# Designing an antibody Fv against a tail assembly chaperone

The target was the tail assembly chaperone E/41/14-like protein from Blastomonas.

Target sequence: MAAQTIHRLKHPVALQFRQSDGSIRDESITELKLRRPAARDLRLVDSYGSQMVGMMIALIAALSGQEIEVIEKLDAEDFGDLSDVVSDFLPDGPKTGATG

Starting Fv, numbered sequentially along each chain: VH: QVQLVQSGAEVKKPGASVKVSCKASGYTYSYDEISWVRQAPGQGIEWMGWINIDDGKTNYAQKVQGRVTMTTDRSTSTAYMDLRSLRSDDTAVYYCARGLEIIIPGDDMDIKKAVWGQGTTVTVSS VL: DVVMTQSPLSLPVTLGQPASISCRSSQSLLDDDGDTELNWFQQRPGQSPRRLIYKASKRSSGVPDRFSGSGSGTDFTLKISRVEAEDVGFYYCMQDFQPHRTFGGGTKVEIK

Predicted structure:
Amino acid sequence: MAAQTIHRLKHPVALQFRQSDGSIRDESITELKLRRPAARDLRLVDSYGSQMVGMMIALIAALSGQEIEVIEKLDAEDFGDLSDVVSDFLPDGPKTGATG
Amino acid sequence: QVQLVQSGAEVKKPGASVKVSCKASGYTYSYDEISWVRQAPGQGIEWMGWINIDDGKTNYAQKVQGRVTMTTDRSTSTAYMDLRSLRSDDTAVYYCARGLEIIIPGDDMDIKKAVWGQGTTVTVSS
Amino acid sequence: DVVMTQSPLSLPVTLGQPASISCRSSQSLLDDDGDTELNWFQQRPGQSPRRLIYKASKRSSGVPDRFSGSGSGTDFTLKISRVEAEDVGFYYCMQDFQPHRTFGGGTKVEIK
């Protein structure tokens, strides 16, 4: 089950994780690993209608395994770049062939 | 996102041991923790302990201290709970749970989420 | 250990009416950051538990807004503004102020 595209973020996302012992651990998300979508992932499009940004956030979260709230913190430049990457995974529209 | 699938039901005799597995599928963060709880028939929820997947640090409930060992195997994304010297009052459904508490500095956004396994019934009877 | 005491143990309710569950801790759950480390869990019949409320008053993602938590210090309340049939089950408070977590004894909510 191979991944996947690795996308290095131009603007890393800084996070802190609260541990059960009360300690705080710092982490910077510097890249996202996007798996190839299954048909189930593409059904997210059906859920969003005309809400294109929300749909793309949900799809990136699903394909990267990240929480939606973390994806919402991406710089707009990185979001745009990731949206382009995800678009390459999506099926092309119908092709128009030459009469032959 | 992540899903937790636990091993199947077990029937054990007093004095035996049981090892319940909890396999995570999907993406995991570096500092994930797995908690274990149990629920005896007709009873409330009892916390058993937690394990940090990254460094293996554990904390066990006093009632099971000395009889429980929690471990992880990163190569298979699986956590284990091993309970020894079983007694009839260990009969319960055992659940694993993966919790996240993420704080974004300089922002009021806190994220606290949990995903639970489906439960594993352990029956201890003579 | 922090002792968590819930009341009532059993709460028969009427559909569409409010419900209220109390929880008391044996010590303050207020941490140095000003957060109160009190959680509410719901367990529907035959299902795994799920977190409804954290930090005394914050709803977890996907939890309907008819659920609310309040309180500080040692006295806490979970409210359901309009009970629905799917709200039947057990409710537990839990403190994660200490690394050694403890749960309340539970409150059974059932439709009258």
């Amino acid at each position: 089950m191979a991944a996947q595209t690795i996308h290095r973020l131009k603007h890393p996302v800084a996070l802190q994780f609260r541990q059960s012992d009360g300690s705080i651990r710092d982490e910077s998300i510097t890249e996202l690993k996007l798996r190839r979508p299954a048909a189930r992932d593409l059904r997210l499009v059906d859920s969003y209608g005309s809400q294109m940004v929300g749909m793309m956030i949900a799809l990136i979260a699903a394909l990267s395994g990240q929480e939606i709230e973390v994806i919402e913190k991406l710089d707009a430049e990185d979001f745009g770049d990731l949206s382009d990457v995800v678009s390459d995974f999506l099926p092309d529209g119908p092709k128009t062939g030459a009469t032959g | 996102q992540v899903q937790l699938v636990q091993s199947g039901a077990e029937v054990k005799k007093p004095g035996a041991s049981v090892k319940v597995s909890c396999k995570a599928s999907g993406y995991t963060y570096s500092y994930d923790e797995i908690s274990w709880v149990r629920q005896a028939p007709g009873q409330g929820i009892e916390w058993m302990g937690w394990i940090n997947i990254d460094d293996g640090k554990t904390n066990y409930a006093q009632k099971v201290q000395g009889r429980v060992t929690m471990t992880t195997d990163r190569s298979t994304s699986t956590a284990y709970m091993d309970l020894r010297s079983l007694r009839s009052d260990d009969t319960a459904v055992y659940y694993c749970a993966r919790g996240l508490e993420i704080i974004i500095p300089g922002d009021d956004m806190d994220i606290k989420k949990a995903v639970w396994g489906q439960g594993t019934t352990v029956t201890v009877s003579s | 250990d922090v002792v968590m005491t819930q009341s009532p143990l059993s709460l028969p309710v009427t559909l569409g009416q409010p419900a209220s569950i109390s929880c008391r801790s044996s010590q303050s759950l207020l941490d140095d950051d000003g957060d109160t480390e009190l959680n509410w869990f719901q367990q529907r019949p035959g299902q795994s538990p799920r977190r409804l409320i954290y930090k005394a008053s914050k709803r977890s993602s996907g939890v309907p807004d008819r659920f609310s938590g309040s309180g500080s210090g040692t006295d806490f309340t979970l409210k359901i503004s309009r009970v629905e049939a799917e709200d039947v089950g057990f409710y537990y408070c839990m403190q994660d102020f200490q690394p050694h977590r403890t749960f309340g004894g539970g409150t059974k909510v059932e439709i009258k």

All structures, and all verdicts on whether a substitution strengthened, weakened or maintained binding, were computed rather than measured.

## Trial 1: H:I102V

H:I102V, in the heavy chain's CDR-H3, gave a predicted looser binder than the parent sequence, meaning the best design so far. (H: and L: mark antibody residues; target residues have no prefix.) H:Ile102 rested against the target's Leu15 and Phe17, and valine reached the same pair. With one carbon fewer, it probably filled this hydrophobic patch less snugly. Isoleucine stayed.

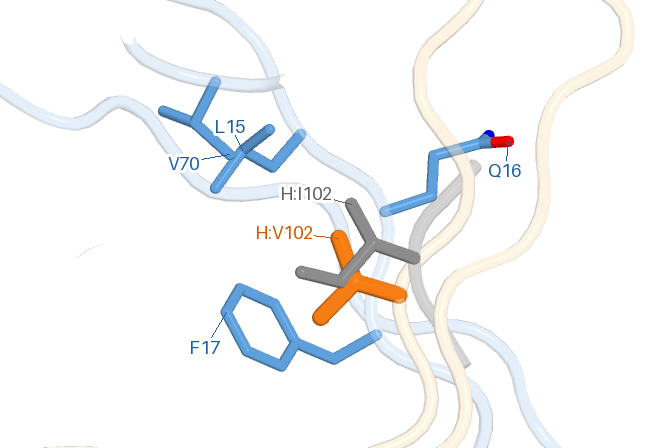
H:I102V with Leu15, Gln16, Phe17 and Val70, showing the old side chain in gray, the new one in orange and target residues in blue. Here and below, any dashes link polar atoms that lie close in one sampled model; the text goes by what most predictions agree on, which may be fewer bonds.

## Trial 2: H:D107Q

The H:D107Q variant was predicted to be less able to bind the target. In CDR-H3, H:Asp107 formed a salt bridge with Lys73. Glutamine still touched that lysine and hydrogen-bonded to it, which suggested that a neutral polar partner could not replace the negative charge. Aspartate was retained.

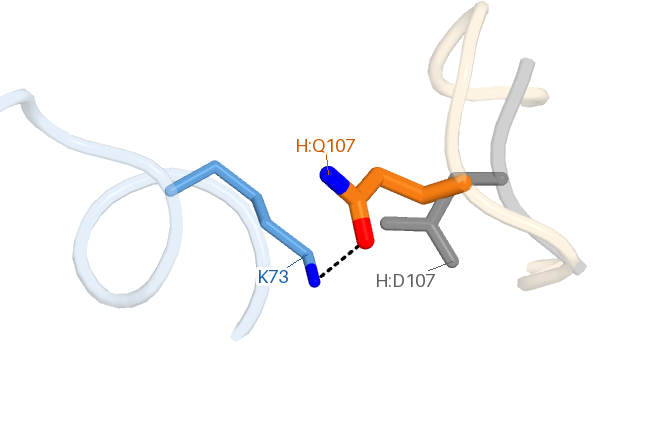
H:D107Q beside the target's Lys73.

## Trial 3: H:Y29W

Introducing H:Y29W left computed binding about where it was. H:Tyr29, in CDR-H1, lay against Phe17 and hydrogen-bonded to Gln66, whereas tryptophan found no lasting contact. Elsewhere, H:Ile102 traded Leu15 for Glu67 and H:Ile103 gained packing against Gln16, perhaps offsetting the loss. The substitution was not kept.

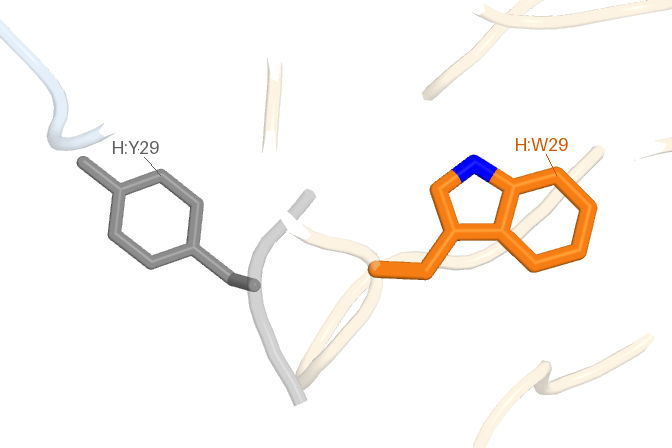
H:Y29W, with the old binder laid onto the new pose and no target residue near enough to draw.

## Trial 4: H:N52S

Predicted affinity after H:N52S stood level with that of the parent sequence. H:Asn52, in CDR-H2, only grazed Gln19, and so did the shorter serine. Neither seemed long enough to contribute much, and the parent sequence was unchanged.

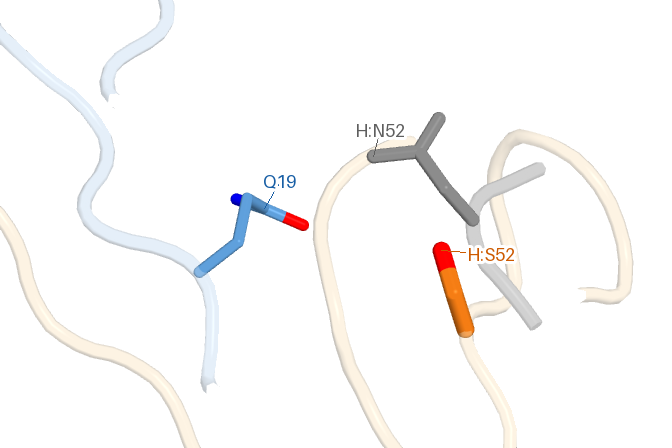
H:N52S near the target's Gln19.

## Trial 5: H:N52Q

On the predictions, H:N52Q counted as a winner for binding. One methylene longer than asparagine, glutamine settled against Gln19 and Asp21 and hydrogen-bonded to the backbone of Ser20 and Asp21. The extra reach probably let its amide engage a target loop that asparagine and serine fell short of.

H:Lys113 also gained packing against Glu67, while H:Pro105 lost Leu15 and the light chain's L:Arg101 gave up packing and a hydrogen bond with Ser20. This variant became the parent sequence.

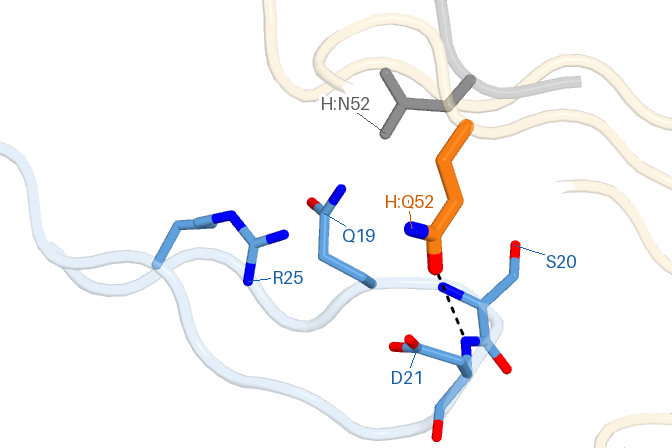
H:N52Q with the target's Gln19, Ser20, Asp21 and Arg25.

## Trial 6: H:I102T

With H:I102T, modelled binding came out far weaker than for the parent sequence. Isoleucine had covered Leu15 and Phe17, but the threonine variant could not be placed reliably on the target, so its contacts were unknown. Threonine is about the size of valine and carries a hydroxyl, so it plausibly added unwelcome polarity to an already poorer fit. It was discarded.

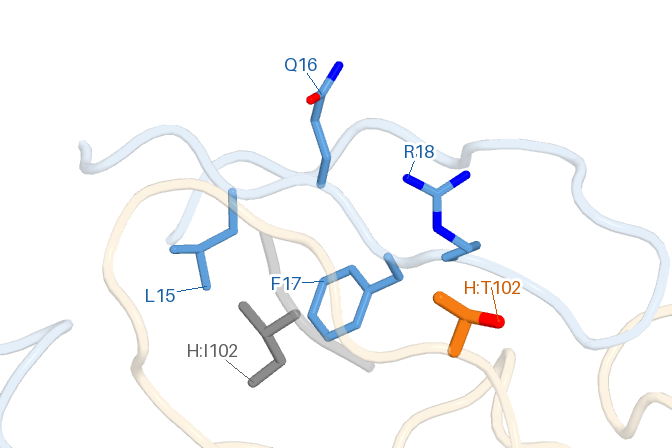
H:I102T laid onto the earlier design's pose, with the target's Leu15, Gln16, Phe17 and Arg18.

## Trial 7: H:I104V

H:I104V yielded a binder predicted to be on par with the parent sequence. H:Ile104, in CDR-H3, leaned on the helical residues Glu69, Val70 and Lys73, and valine kept only Lys73. New contacts from H:Tyr27 to Gly65 and from H:Met109 to Lys73 may have made up the difference. Valine was not carried forward.

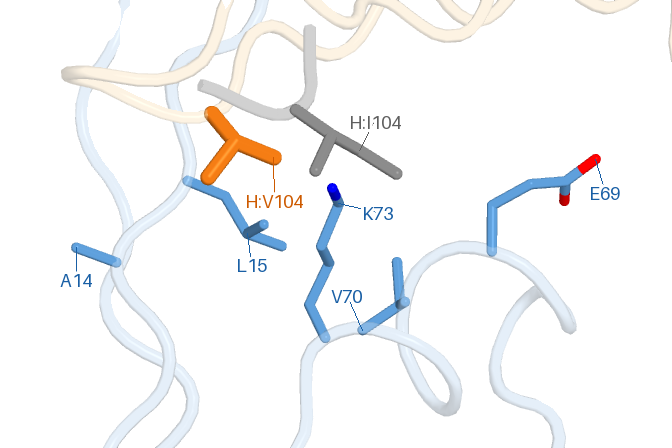
H:I104V with the target's Ala14, Leu15, Glu69, Val70 and Lys73.

## Trial 8: H:I104F

The H:I104F variant was computed to be better able to bind the target. Phenylalanine kept isoleucine's contacts with Glu69, Val70 and Lys73 and also reached Leu15. Its broad ring appeared to span the space between the target's helix and strand, covering hydrophobic surface on both. H:Pro105 regained Leu15 as well, and H:Tyr27 met Gly65. The substitution joined H:N52Q in the parent sequence.

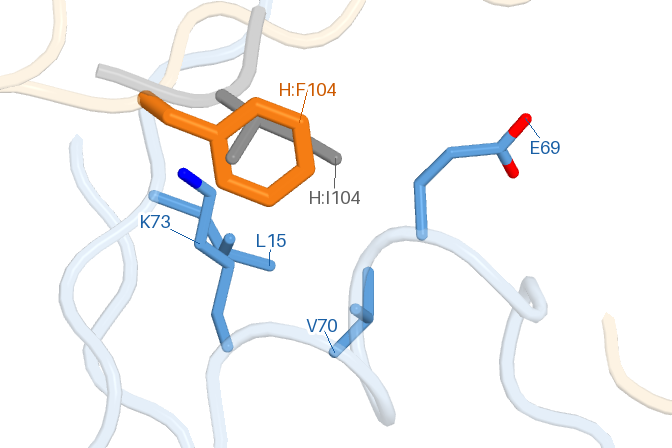
H:I104F among the target's Leu15, Glu69, Val70 and Lys73.

## Trial 9: H:F104L

Introducing H:F104L lowered predicted binding. Leucine held on to Glu69 and Lys73 but lost the ring's hydrophobic partners, Leu15 and Val70, and H:Pro105 slipped off Leu15 too. Together with isoleucine and valine, this suggested that hydrophobicity alone could not match the size and flat shape of phenylalanine, which stayed.

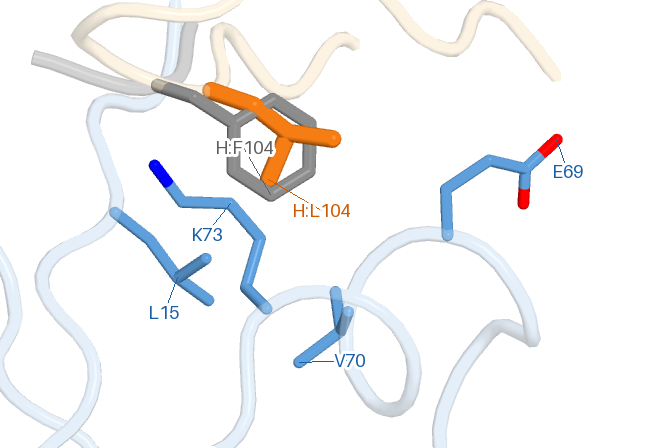
H:F104L with the target's Leu15, Glu69, Val70 and Lys73.

## Trial 10: H:Y31H

After H:Y31H, computed affinity was roughly level with that of the parent sequence. H:Tyr31, in CDR-H1, touched Phe17, Arg25 and Glu27, and its backbone hydrogen-bonded to Gln19. Histidine preserved most of this, replacing the packing against Glu27 with a hydrogen bond. It looked like an even exchange and was not adopted.

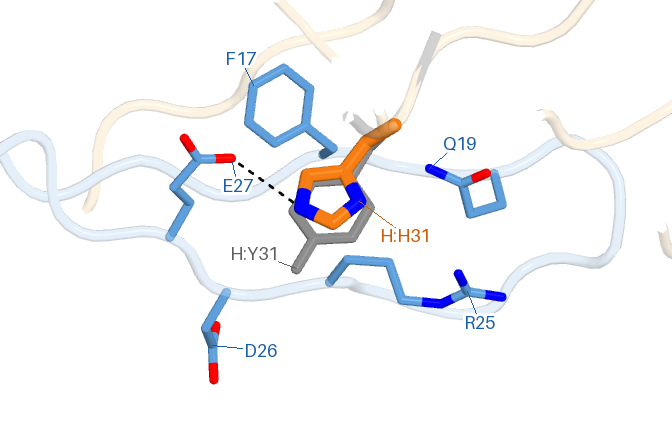
H:Y31H with the target's Phe17, Gln19, Arg25 and Glu27.

## Trial 11: H:Y27F

H:Y27F was best described as neutral for predicted binding. H:Tyr27, in CDR-H1, sat against the loop residues Gly65 and Gln66, and without its hydroxyl the ring made no consistent contact. Those interactions were apparently worth little. The parent sequence kept its tyrosine.

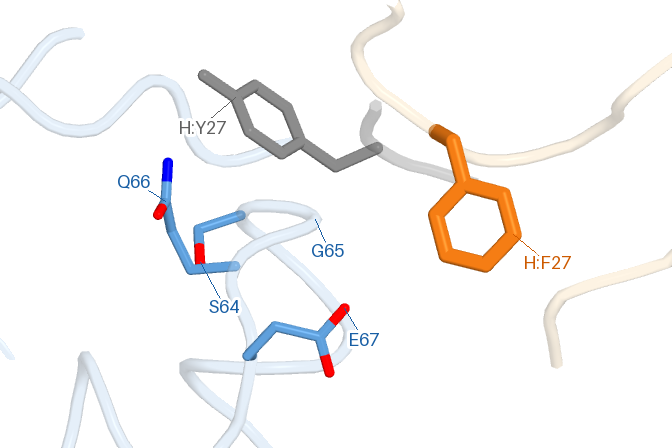
H:Y27F near the target's Ser64, Gly65, Gln66 and Glu67.

## Trial 12: H:I111Y

With H:I111Y, modelled binding came out about equal to that of the parent sequence. At this CDR-H3 position both side chains lay against Glu69, so the larger ring found no new partner. Shifts elsewhere seemed to cancel: H:Tyr31 gained a hydrogen bond to Glu27 and H:Ile102 touched Glu67, while H:Tyr27 left Gly65 and H:Tyr29 lost a hydrogen bond to the Glu67 backbone. Isoleucine remained.

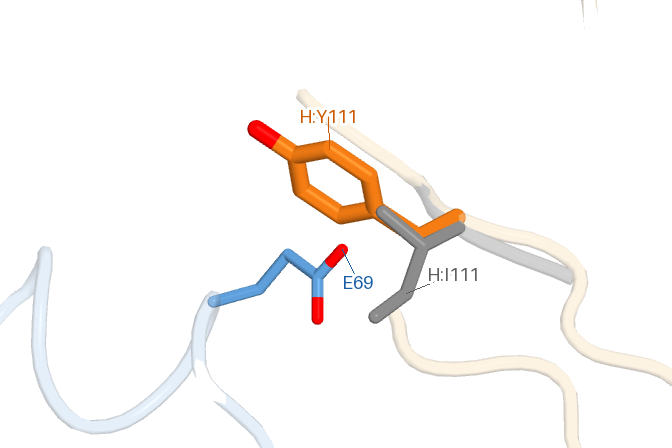
H:I111Y beside the target's Glu69.

## Trial 13: H:D54E

H:D54E produced a binder expected to hold about as tightly as the parent sequence. H:Asp54, in CDR-H2, made a salt bridge with Arg25, but the longer glutamate had no stable partner despite its identical charge. Either that bridge mattered little or a new hydrogen bond from H:Gln52 to Asp21 compensated. The substitution was set aside.

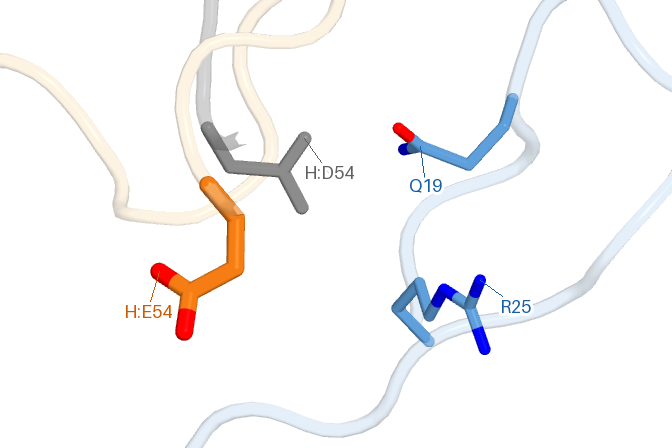
H:D54E with the target's Gln19 and Arg25.

## Trial 14: H:Y31G

The H:Y31G variant was predicted to leave the antibody better able to bind. Glycine gave up tyrosine's packing against Phe17, Arg25 and Glu27 and the backbone hydrogen bond to Gln19, and merely brushed Phe17 and Gln19. Nearby, however, H:Tyr29 picked up the hydrophobic residues Leu15, Ile29 and Val70.

Removing the ring, which histidine had not done, may have given CDR-H1 the room or flexibility to seat H:Tyr29 more deeply. That apparently outweighed the further losses of H:Tyr27 on Gly65, H:Leu100 on Glu67 and H:Ile102 on Leu15. H:Y31G was added to the parent sequence.

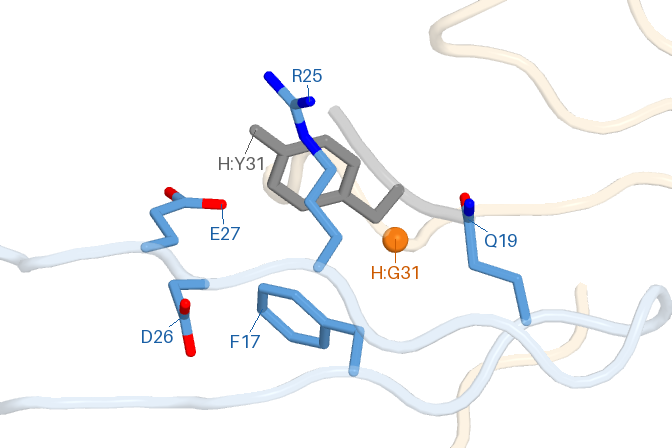
H:Y31G with the target's Phe17, Gln19, Arg25 and Glu27.

## Trial 15: L:R101H

Introducing L:R101H left predicted binding intact. L:Arg101, in CDR-L3, pressed against Ser20 and hydrogen-bonded to it, while the shorter histidine scarcely reached it. This contact seemed dispensable, perhaps because the heavy chain also held that loop. The parent sequence did not change.

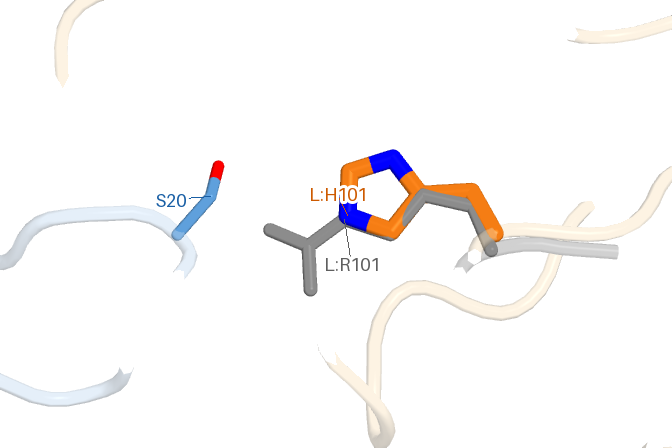
L:R101H near the target's Ser20.

## Trial 16: H:I102K

Computed affinity after H:I102K fell far below that of the parent sequence. Isoleucine had touched Phe17 and Glu67, whereas lysine lay along Leu15, Phe17 and Val70 and formed a salt bridge with Glu67. H:Tyr29 gained Glu27, and the H:Gly31 backbone hydrogen-bonded to Gln19.

Against these gains, H:Tyr29 lost its packing on Glu67 and Val70 and its hydrogen bond to the Glu67 backbone. Placing a charge among hydrophobic residues and disturbing that tyrosine probably cost much more than the salt bridge returned. Lysine was rejected.

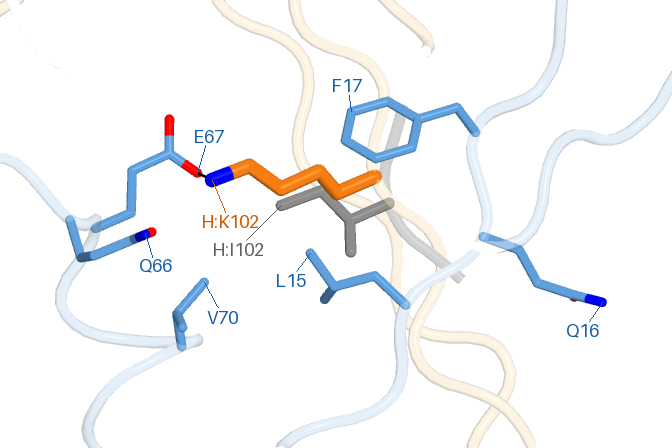
H:I102K among the target's Leu15, Phe17, Glu67 and Val70.

## Trial 17: H:E101V

The predictions marked H:E101V as a loser for binding. H:Glu101, in CDR-H3, held Arg18 through backbone-to-backbone hydrogen bonding, packing and a salt bridge. Valine preserved all but the salt bridge, pointing to the missing charge as the likely cause, although H:Tyr29 also lost the target's Ile29 and H:Pro105 lost Gln16. Glutamate stayed.

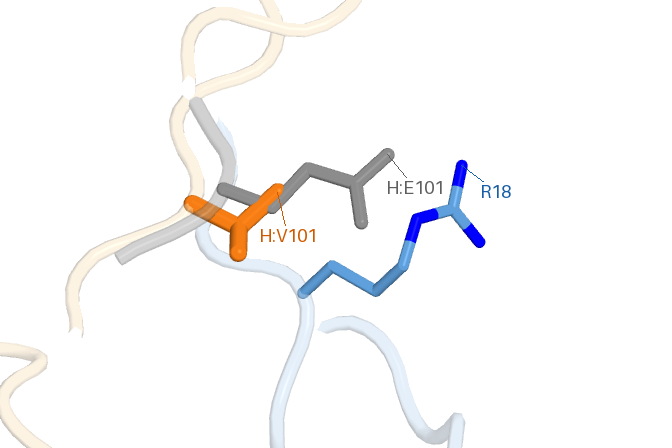
H:E101V beside the target's Arg18.

## Trial 18: H:I103V

With H:I103V, predicted binding came out much the same as for the parent sequence. Valine kept this CDR-H3 residue's backbone pairing and packing with Gln16 but no longer reached Arg18. The salt bridge from L:Asp33 to Arg18 also went, as did the contacts of H:Ile102 with Glu67 and H:Phe104 with Val70. The contacts did not explain why these losses cost so little. Valine was not adopted.

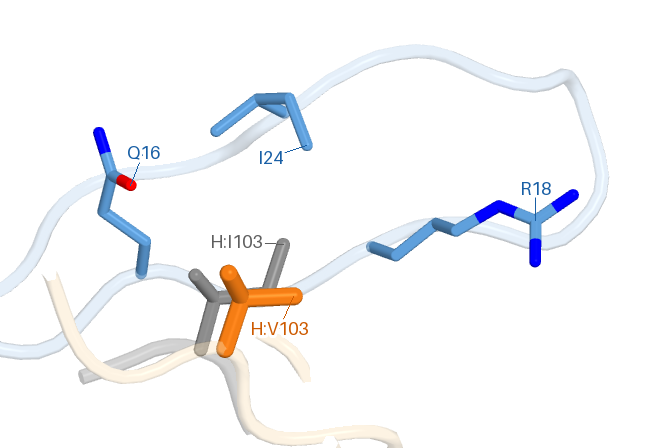
H:I103V with the target's Gln16, Arg18 and Ile24.

## The resulting design: H:Y31G/H:N52Q/H:I104F

The best design overall carried H:Y31G/H:N52Q/H:I104F. It was predicted to bind far better than the starting Fv, and its interface was modelled with confidence.

Final sequence: VH: QVQLVQSGAEVKKPGASVKVSCKASGYTYSGDEISWVRQAPGQGIEWMGWIQIDDGKTNYAQKVQGRVTMTTDRSTSTAYMDLRSLRSDDTAVYYCARGLEIIFPGDDMDIKKAVWGQGTTVTVSS VL: DVVMTQSPLSLPVTLGQPASISCRSSQSLLDDDGDTELNWFQQRPGQSPRRLIYKASKRSSGVPDRFSGSGSGTDFTLKISRVEAEDVGFYYCMQDFQPHRTFGGGTKVEIK

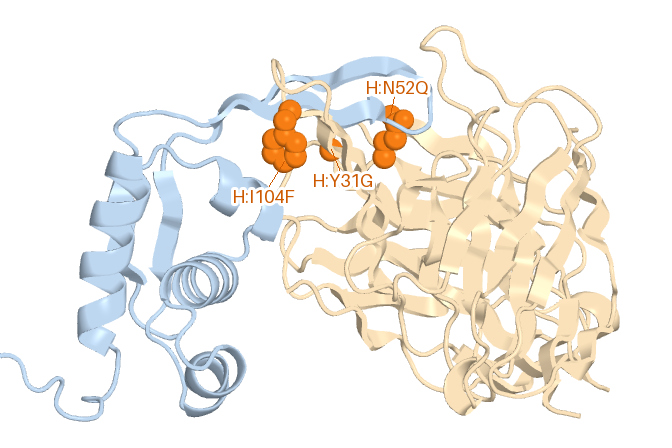
The whole final complex, with the target in pale blue, the binder in pale orange and the side chains that differ from the start as orange spheres.

## What this target wanted from a binder

The predictions favored a CDR-H3 that paired its backbone with the target's strand at Gln16 and Arg18 and covered the hydrophobic surface around Leu15, Phe17 and Val70. Isoleucine was the best residue tried at H:102, and phenylalanine the best at H:104. Acidic side chains at H:101 and H:107, facing Arg18 and Lys73, outperformed their neutral replacements.

Around that core, the predictions favored glutamine at H:52, long enough to reach the target's Gln19, and glycine at H:31, which seemed to let H:Tyr29 join the hydrophobic patch. The substitutions tried at H:27, H:54, H:103, H:111 and L:101 made little difference, as did tryptophan at H:29, though that was tested only before the glycine arrived.

The changes to avoid, on these predictions, were neutralizing H:Glu101 or H:Asp107, trading the H:Phe104 ring for a smaller aliphatic group, and shrinking H:Ile102. Costliest of all was a polar or charged side chain at H:102, even one that made a new salt bridge.